Redesigning a nanobody against a Spo0A-like protein

The nanobody covers a mostly helical surface on the sporulation initiation factor Spo0A-like protein of Longibaculum muris. Several glutamates lie across this surface, interspersed with hydrophobic and basic side chains, and loop residues complete the site. All structures and binding effects described here are inferred by computation, and none has been measured.

Target sequence: MFNIRKQCVINSIKEIAKREGMTVAEVQEHFRGVIEEVRTSDDPEQQAMYCKLFGRKTPTPEEFIYVLSKQTGKVRF

Starting nanobody sequence: DVQLVESGGGLVQPGGSLRLSCAASGDNISLYLMGWYRQAPGKQRELVATITGTGLTRYADSVKGRFTISRDNAKNTVYLQMNSLRPEDTAVYYCNALKIGIDGSSYNYWGQGTLVTVSS

Here is the predicted structure of the unmutated complex.
Amino acid sequence: MFNIRKQCVINSIKEIAKREGMTVAEVQEHFRGVIEEVRTSDDPEQQAMYCKLFGRKTPTPEEFIYVLSKQTGKVRF
Amino acid sequence: DVQLVESGGGLVQPGGSLRLSCAASGDNISLYLMGWYRQAPGKQRELVATITGTGLTRYADSVKGRFTISRDNAKNTVYLQMNSLRPEDTAVYYCNALKIGIDGSSYNYWGQGTLVTVSS
Repeated sequence: MFNIRKQCVINSIKEIAKREGMTVAEVQEHFRGVIEEVRTSDDPEQQAMYCKLFGRKTPTPEEFIYVLSKQTGKVRF
Repeated sequence: DVQLVESGGGLVQPGGSLRLSCAASGDNISLYLMGWYRQAPGKQRELVATITGTGLTRYADSVKGRFTISRDNAKNTVYLQMNSLRPEDTAVYYCNALKIGIDGSSYNYWGQGTLVTVSS
């Protein structure tokens, strides 16, 4: 994803950081932890969806948020 | 839900040291941004230090070089080592655990606080 979509996700990360009193780096690190938990999840439904969306790769926090936002907003962890 | 219990507060002379502990239960804190905040009487609560699940730390300018936040995954516990204490460090210290969902919702938990008094 290029300019506008990436910028929308970056703006969302900045908004979370400002709202919660965190740095952007802290928000990014938080989502890296979430990504690892989902990637190694024991839940077969989560594993099937993760493999469909990301294969064996580990996305960046921005890629993770972007891809999941396109899934009609129903993904939960 | 996460329950947080602080301990280690007390009375100490200026220049002294204290170590605060925050024991968590109900969930694994590895997915939480853990933090220490403090509130002196009549003042707003302020950030002291944070630590991510991966170990990235941040400190308020007023405590840099004197305070160290750390975590022990085996004990599900976060610590605040406070050295070179000053009277202005007197406050109730609170432990905080924060997790943010991908939809922007937050799950935010606080302990009951532990009093630190720095006085000669």

Residues are numbered sequentially along each chain, without an antibody numbering scheme. At the start, the binder's CDR1 loop touches target M22, V34 and E37, its CDR2 lies over target E26 and E29, and its CDR3 reaches from target R19 and E20 to F31, F64 and L68. Every substitution is in the binder, and each mutant is made from the working design, the best one up to that point.

What do S30R in CDR1 and G104Q in CDR3 do together? Binder S30 has no lasting contact with the target, while G104 hydrogen-bonds through its backbone to target R19.

Result: Predicted affinity rises, and both substitutions enter the working design. R30 forms a salt bridge with target E37, while Q104 keeps the backbone bond and adds a side chain against target I16. Either new contact could account for the gain.

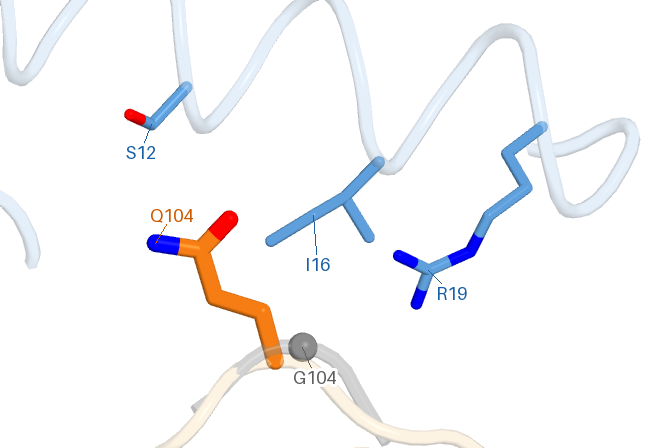
G104Q beside target S12, I16 and R19, with the old side chain in gray, the new one in orange and target residues in blue. Each close-up shows one of several predicted models, with close polar atoms joined by dashes; the text follows the consensus of the predictions, so the two can differ.

How does a mutant with Y32D in CDR1 and K99R in CDR3 fare? Both original residues only graze target H30.

Result: It comes out far behind in the prediction and is dropped. The mutant cannot be placed reliably on the target, so its contacts offer no explanation. One possibility is that the original side chains help hold the loops in shape.

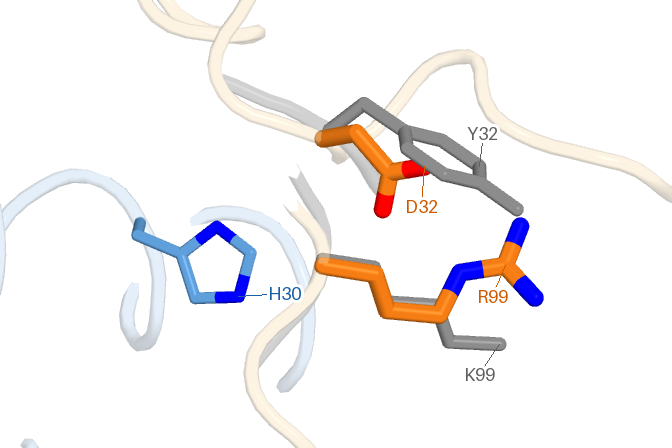
Y32D and K99R, shown with target H30.

What follows from L33V in CDR1 and L98F in CDR3? Binder L33 rests on target M22, and L98 on target E20.

Result: The pair is expected to reduce affinity and is not kept. F98 touches target E20 and M22, but V33 leaves M22 and only brushes target H30. CDR2 also loses hydrogen bonds to target E26 and G21, suggesting that the redistributed bulk unsettles that loop.

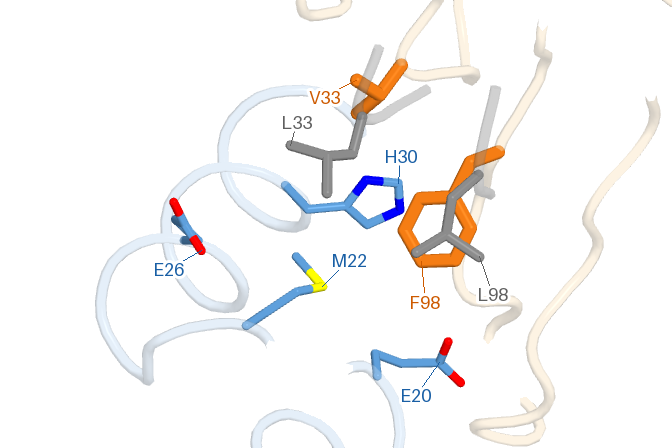
L98F and L33V among target E20, M22, E26 and H30.

What is the effect of L56K in CDR2 with S106T in CDR3? Binder L56 lies across target A25, E26 and E29, and S106 hydrogen-bonds to target R19 and E20.

Result: Predicted affinity falls, so the working design stands. K56 touches only target E29 and forms no salt bridge. T106 keeps the bond to target E20 but loses R19, while binder N108 gains a bond to E20. A positive charge near glutamates apparently does not repay the lost contacts.

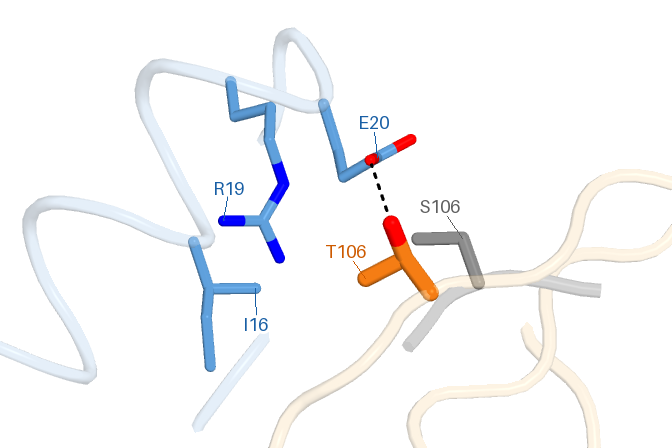
S106T with target I16, R19 and E20.

Where do L33F, I100L and the reversion Q104G leave the design? Binder L33 touches target M22. I100, in CDR3, sits against target I16, M22 and F31 with a backbone hydrogen bond to H30, and Q104 contacts target I16 and R19.

Result: Predicted affinity is about unchanged, and the mutant is not adopted. F33 reaches target M22 and E26 and makes a backbone bond to H30. L100 touches target I16, M22, H30 and F31 but lacks the old backbone bond, and G104 keeps target R19 while giving up I16. Gains and losses may simply cancel.

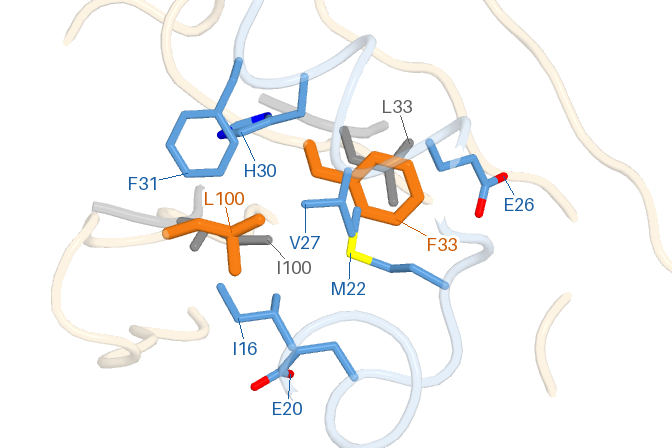
I100L and L33F amid target I16, E20, M22, E26, V27, H30 and F31.

What about L33I together with Y107E in CDR3? Binder L33 leans on target M22, whereas Y107 has no regular partner on the target.

Result: This mutant comes out ahead in the prediction and becomes the working design. I33 holds target M22 and adds H30, so its branched shape may fit this spot well. E107 still makes no lasting contact, though an indirect contribution cannot be excluded.

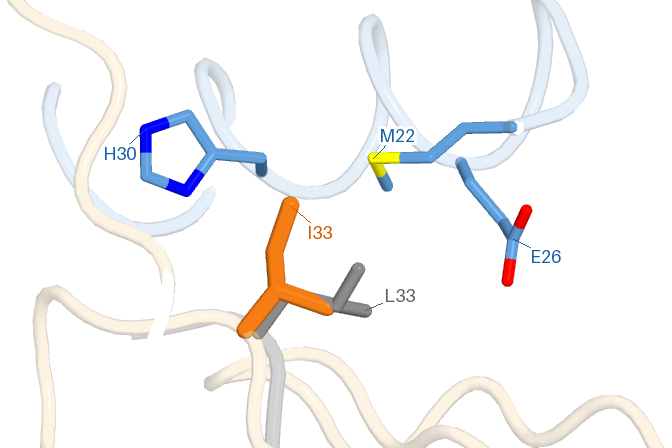
L33I near target M22, E26 and H30.

How do L31R in CDR1 and I100N and G101L in CDR3 play out? Binder L31 covers target V34 and E37, I100 contacts target I16, H30 and F31, and G101 just skims target F31.

Result: They are expected to reduce affinity, and none is retained. The nanobody binds in a different orientation, with neither R31 nor N100 steadily engaged. L101 bonds through its backbone to target R19 and lies against E20, M22, H30 and F31, but this seems too little to replace two hydrophobic anchors.

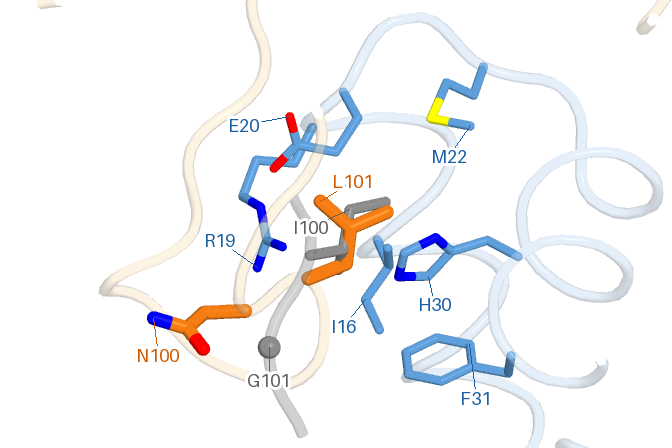
G101L and I100N with target I16, R19, E20, M22, H30 and F31.

What happens with T50Q in CDR2 and N108K in CDR3? Binder T50 hydrogen-bonds to target E26, and N108 to target E20.

Result: Predicted affinity falls, and the mutant is set aside. K108 forms a salt bridge with target E20, but Q50 loses E26 and hardly reaches target M22. Binder T52 also leaves target E29, although R30 and I102 gain packing on target E37 and F77, respectively. The disturbance to CDR2 may outweigh these additions.

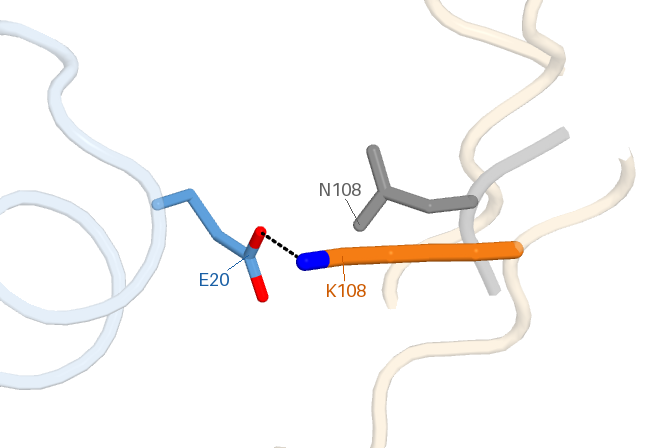
N108K next to target E20.

How does the design respond to L31F, I33E and T52D? Binder L31 touches target V34 and E37, I33 touches target M22 and H30, and T52, in CDR2, rests on target E29.

Result: Predicted affinity falls steeply, and all three are discarded. No dependable bound arrangement emerges, so there are no new contacts to interpret. Repulsion is a plausible cause, since two carboxylates are introduced near target E26 and E29, but the bulkier F31 may also contribute.

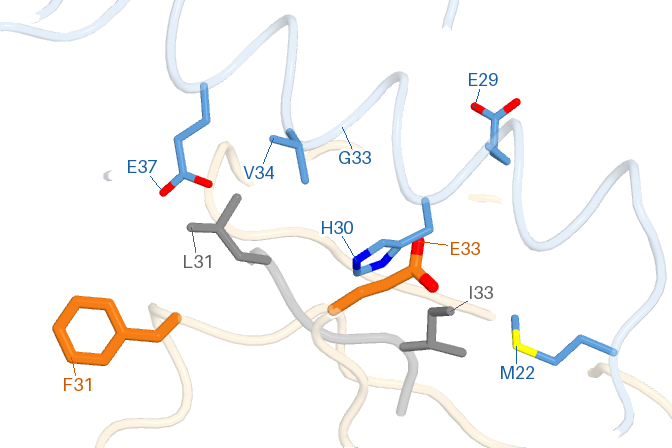
I33E and L31F, shown with target M22, E29, H30, G33, V34 and E37.

What comes of N28R in CDR1 and I102V in CDR3? Binder N28 makes no consistent contact, and I102 sits on target F64 and L68.

Result: The pair is expected to enhance affinity, and both are carried forward. R28 forms a salt bridge with target E37 and a hydrogen bond with Q46, while V102 adds target I65 to F64 and L68. Binder R30 and T54 gain packing, although T50 and S106 lose their bonds to target E26 and R19, respectively. Better charge pairing, a closer fit for valine, or both could explain the gain.

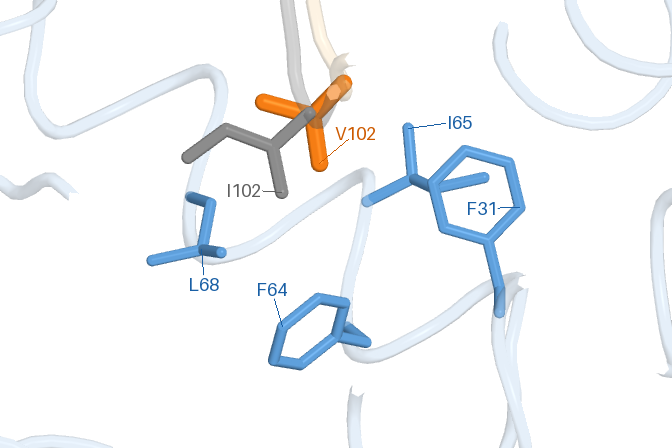
I102V among target F31, F64, I65 and L68.

What do R28K, L31D and I33F, all in CDR1, do? Binder R28 engages target E37 and Q46, L31 lies on target V34 and E37, and I33 on target M22 and H30.

Result: The mutant comes out far behind in the prediction and is rejected. The nanobody shifts, K28 has no stable partner, and D31 places a negative charge close to target E37. F33 touches target M22 and E26, as in the earlier neutral mutant, which makes repulsion and the lost salt bridge at E37 the likelier causes.

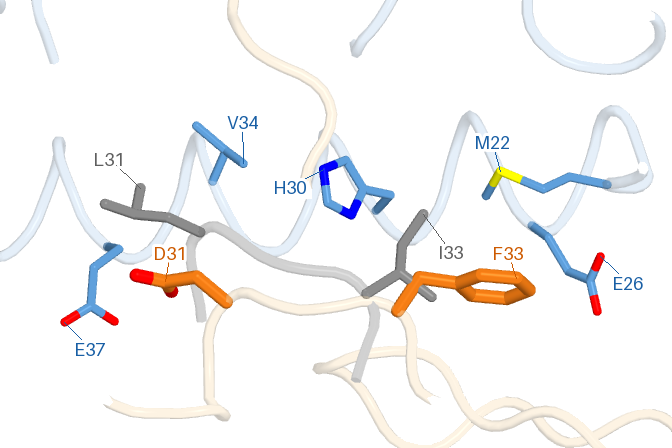
I33F and L31D with target M22, E26, H30, V34 and E37.

How does L98F fare alongside S106D? Binder L98 is only in glancing contact with target E20 and H30, and S106 hydrogen-bonds to E20.

Result: Predicted affinity falls sharply, leaving the working design as it is. F98 presses on target E20 and D106 forms a salt bridge with target R19, but the bond to E20 is gone, and binder T52 and T54 lose contacts with target E29. Aspartate may be uncomfortable near E20, and both mutants carrying F98 loosen CDR2, hinting that the ring is too bulky.

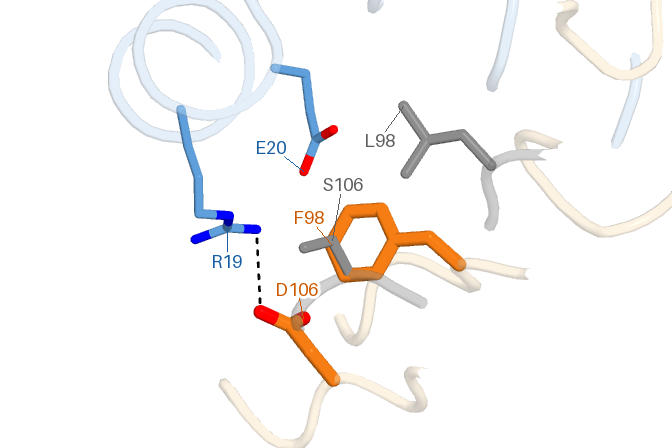
L98F and S106D beside target R19 and E20.

What if I100L is combined with the reversions R28N and V102I? Binder R28 pairs with target E37 and Q46, I100 contacts target I16, M22, H30 and F31, and V102 rests on target F64, I65 and L68.

Result: The combination comes out behind in the prediction and is not kept. N28 offers target E37 only a hydrogen bond, and I102 trades target F64 for F31. L100 spreads onto target E20 and V27 but loses I16 and the backbone bond to H30. Undoing an earlier gain could explain the decline, so the part played by leucine is unclear.

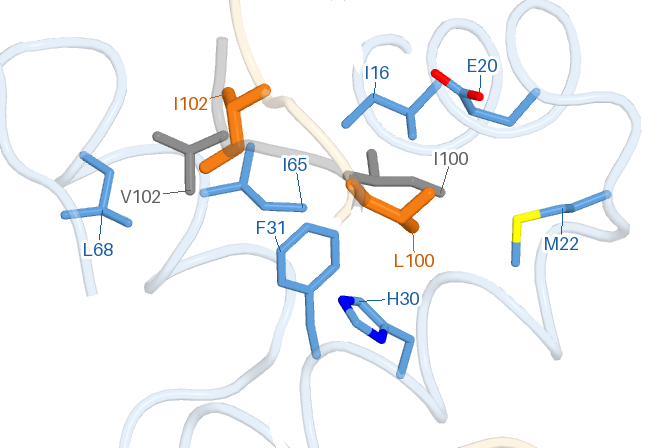
I100L and V102I amid target I16, E20, M22, H30, F31, I65 and L68.

What is the outcome of R58H, L98N and I100N? Binder R58, in CDR2, forms a salt bridge with target E26 and bonds to the G21 backbone. L98 grazes target E20 and H30, while I100 sits among target I16, M22, H30 and F31.

Result: These substitutions are expected to reduce affinity greatly, and none is adopted. H58 keeps target G21 and touches M22 but loses the salt bridge. N98 scarcely meets the target, and N100, though still on target I16, turns to hydrogen-bond with R19 and E20 as the nanobody shifts. These polar bonds probably cannot replace the hydrophobic packing and the charge pair.

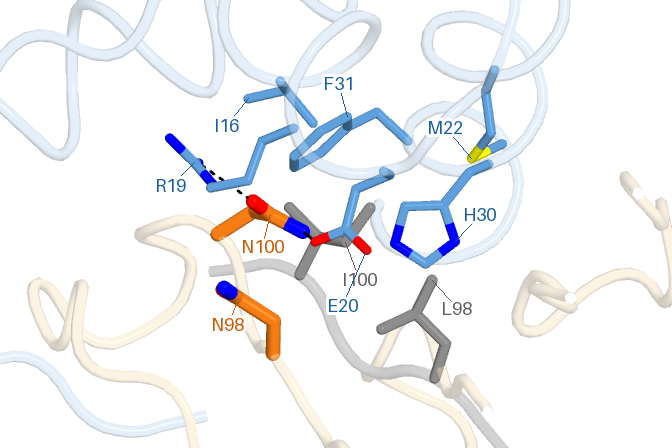
I100N and L98N with target I16, R19, E20, M22, H30 and F31.

How does a mutant with I33Q, R58K and G101R compare? Binder I33 touches target M22 and H30, R58 holds target G21 and E26, and G101 lightly brushes target F31.

Result: Predicted affinity rises, and this becomes the working design. Q33 stays on target M22, and K58 preserves the interactions of arginine. R101 lies along target V75 and F77, binder V102 gains packing and a backbone-to-backbone hydrogen bond with F77, and binder R30 bonds to the target E36 backbone. Engaging the target's C-terminal tail is a likely source of the gain, though no substitution is tested alone.

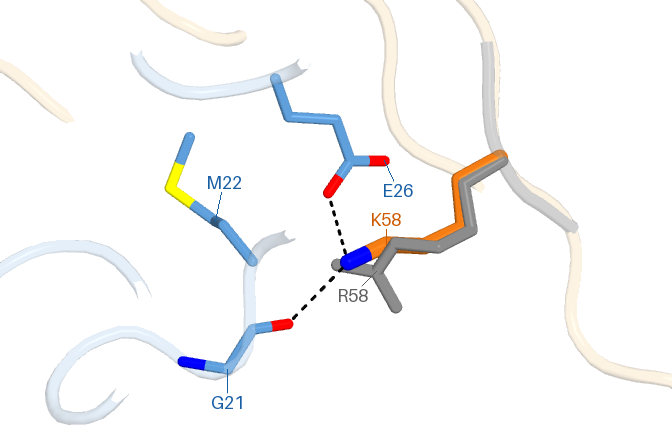
R58K near target G21, M22 and E26.

What do the isomer swaps L31I and I100L do? Binder L31 touches target V34, E37 and F77, and I100 lies against target I16, M22, H30 and F31, with a backbone bond to H30.

Result: The mutant comes out far behind in the prediction and is dropped. L100 adds target E20 and V27, but I31 loses target F77. Binder R28 and R30 give up some contacts, and R101 approaches the like-charged target R76. The altered branching may displace both loops, so extra contacts at one position can be misleading.

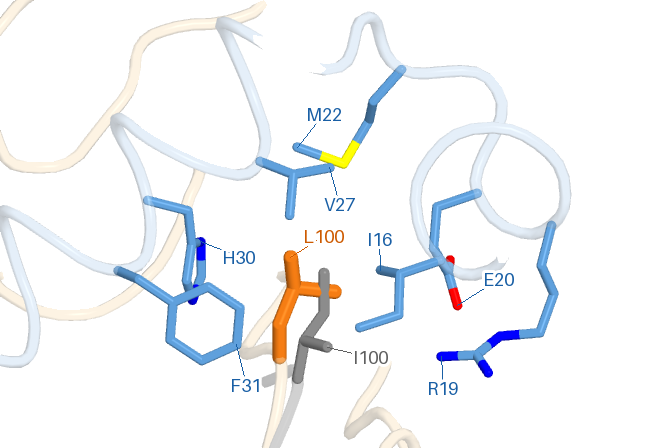
I100L among target I16, R19, E20, M22, V27, H30 and F31.

What happens when I100L is paired with R30G? Binder R30 runs along target G33, E36 and E37, bonding to the E36 backbone and forming a salt bridge with E37. I100 again contacts target I16, M22, H30 and F31.

Result: Predicted affinity falls by a wide margin, and neither substitution is kept. G30 only skims target G33 and E37, and L100 again adds target E20 and V27. Binder L31, Q33 and L56 lose target F77, M22 and E26, respectively. Removing the arginine is probably costly, but L100 may share the responsibility.

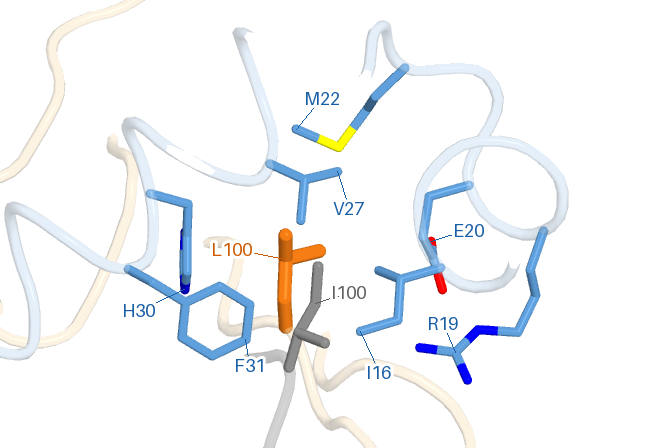
I100L, shown with target I16, R19, E20, M22, V27, H30 and F31.

The best design overall is the working design reached with I33Q, R58K and G101R. It differs from the starting nanobody by N28R, S30R, L33Q, R58K, G101R, I102V, G104Q and Y107E. It comes out far ahead of the start in the prediction, and its interface is modelled with confidence.

Final nanobody sequence: DVQLVESGGGLVQPGGSLRLSCAASGDRIRLYQMGWYRQAPGKQRELVATITGTGLTKYADSVKGRFTISRDNAKNTVYLQMNSLRPEDTAVYYCNALKIRVDQSSENYWGQGTLVTVSS

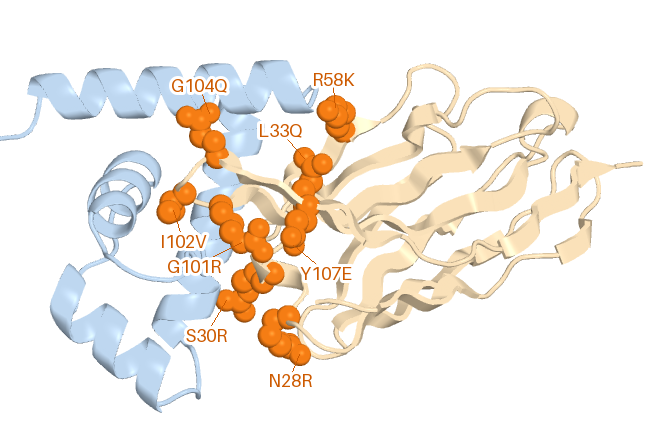
The whole final complex, with the target in pale blue, the binder in pale orange and side chains that differ from the start as orange spheres.

Because the substitutions come in groups, the preference at any single position is an inference. In CDR1, the predictions favor arginines at binder positions 28 and 30 to pair with target E37, and leucine at 31 to cover target V34 and F77. Position 33 accepts several uncharged side chains that reach target M22. In CDR2, they favor lysine or arginine at 58 for target E26, with T52, T54 and L56 left in place around target E29.

In CDR3, the predictions favor isoleucine at 100 against target I16, M22 and F31, arginine at 101 along the target's tail, and a compact hydrophobic residue such as valine at 102 for target F64, I65 and L68. Binder Q104 and S106 supply hydrogen bonds to target R19 and E20. The predictions argue against acidic residues at binder positions 31, 32, 33, 52 and 106, phenylalanine at 98 and asparagine at 100. Even leucine at 100 deserves caution, since the mutants carrying it are predicted to be level at best.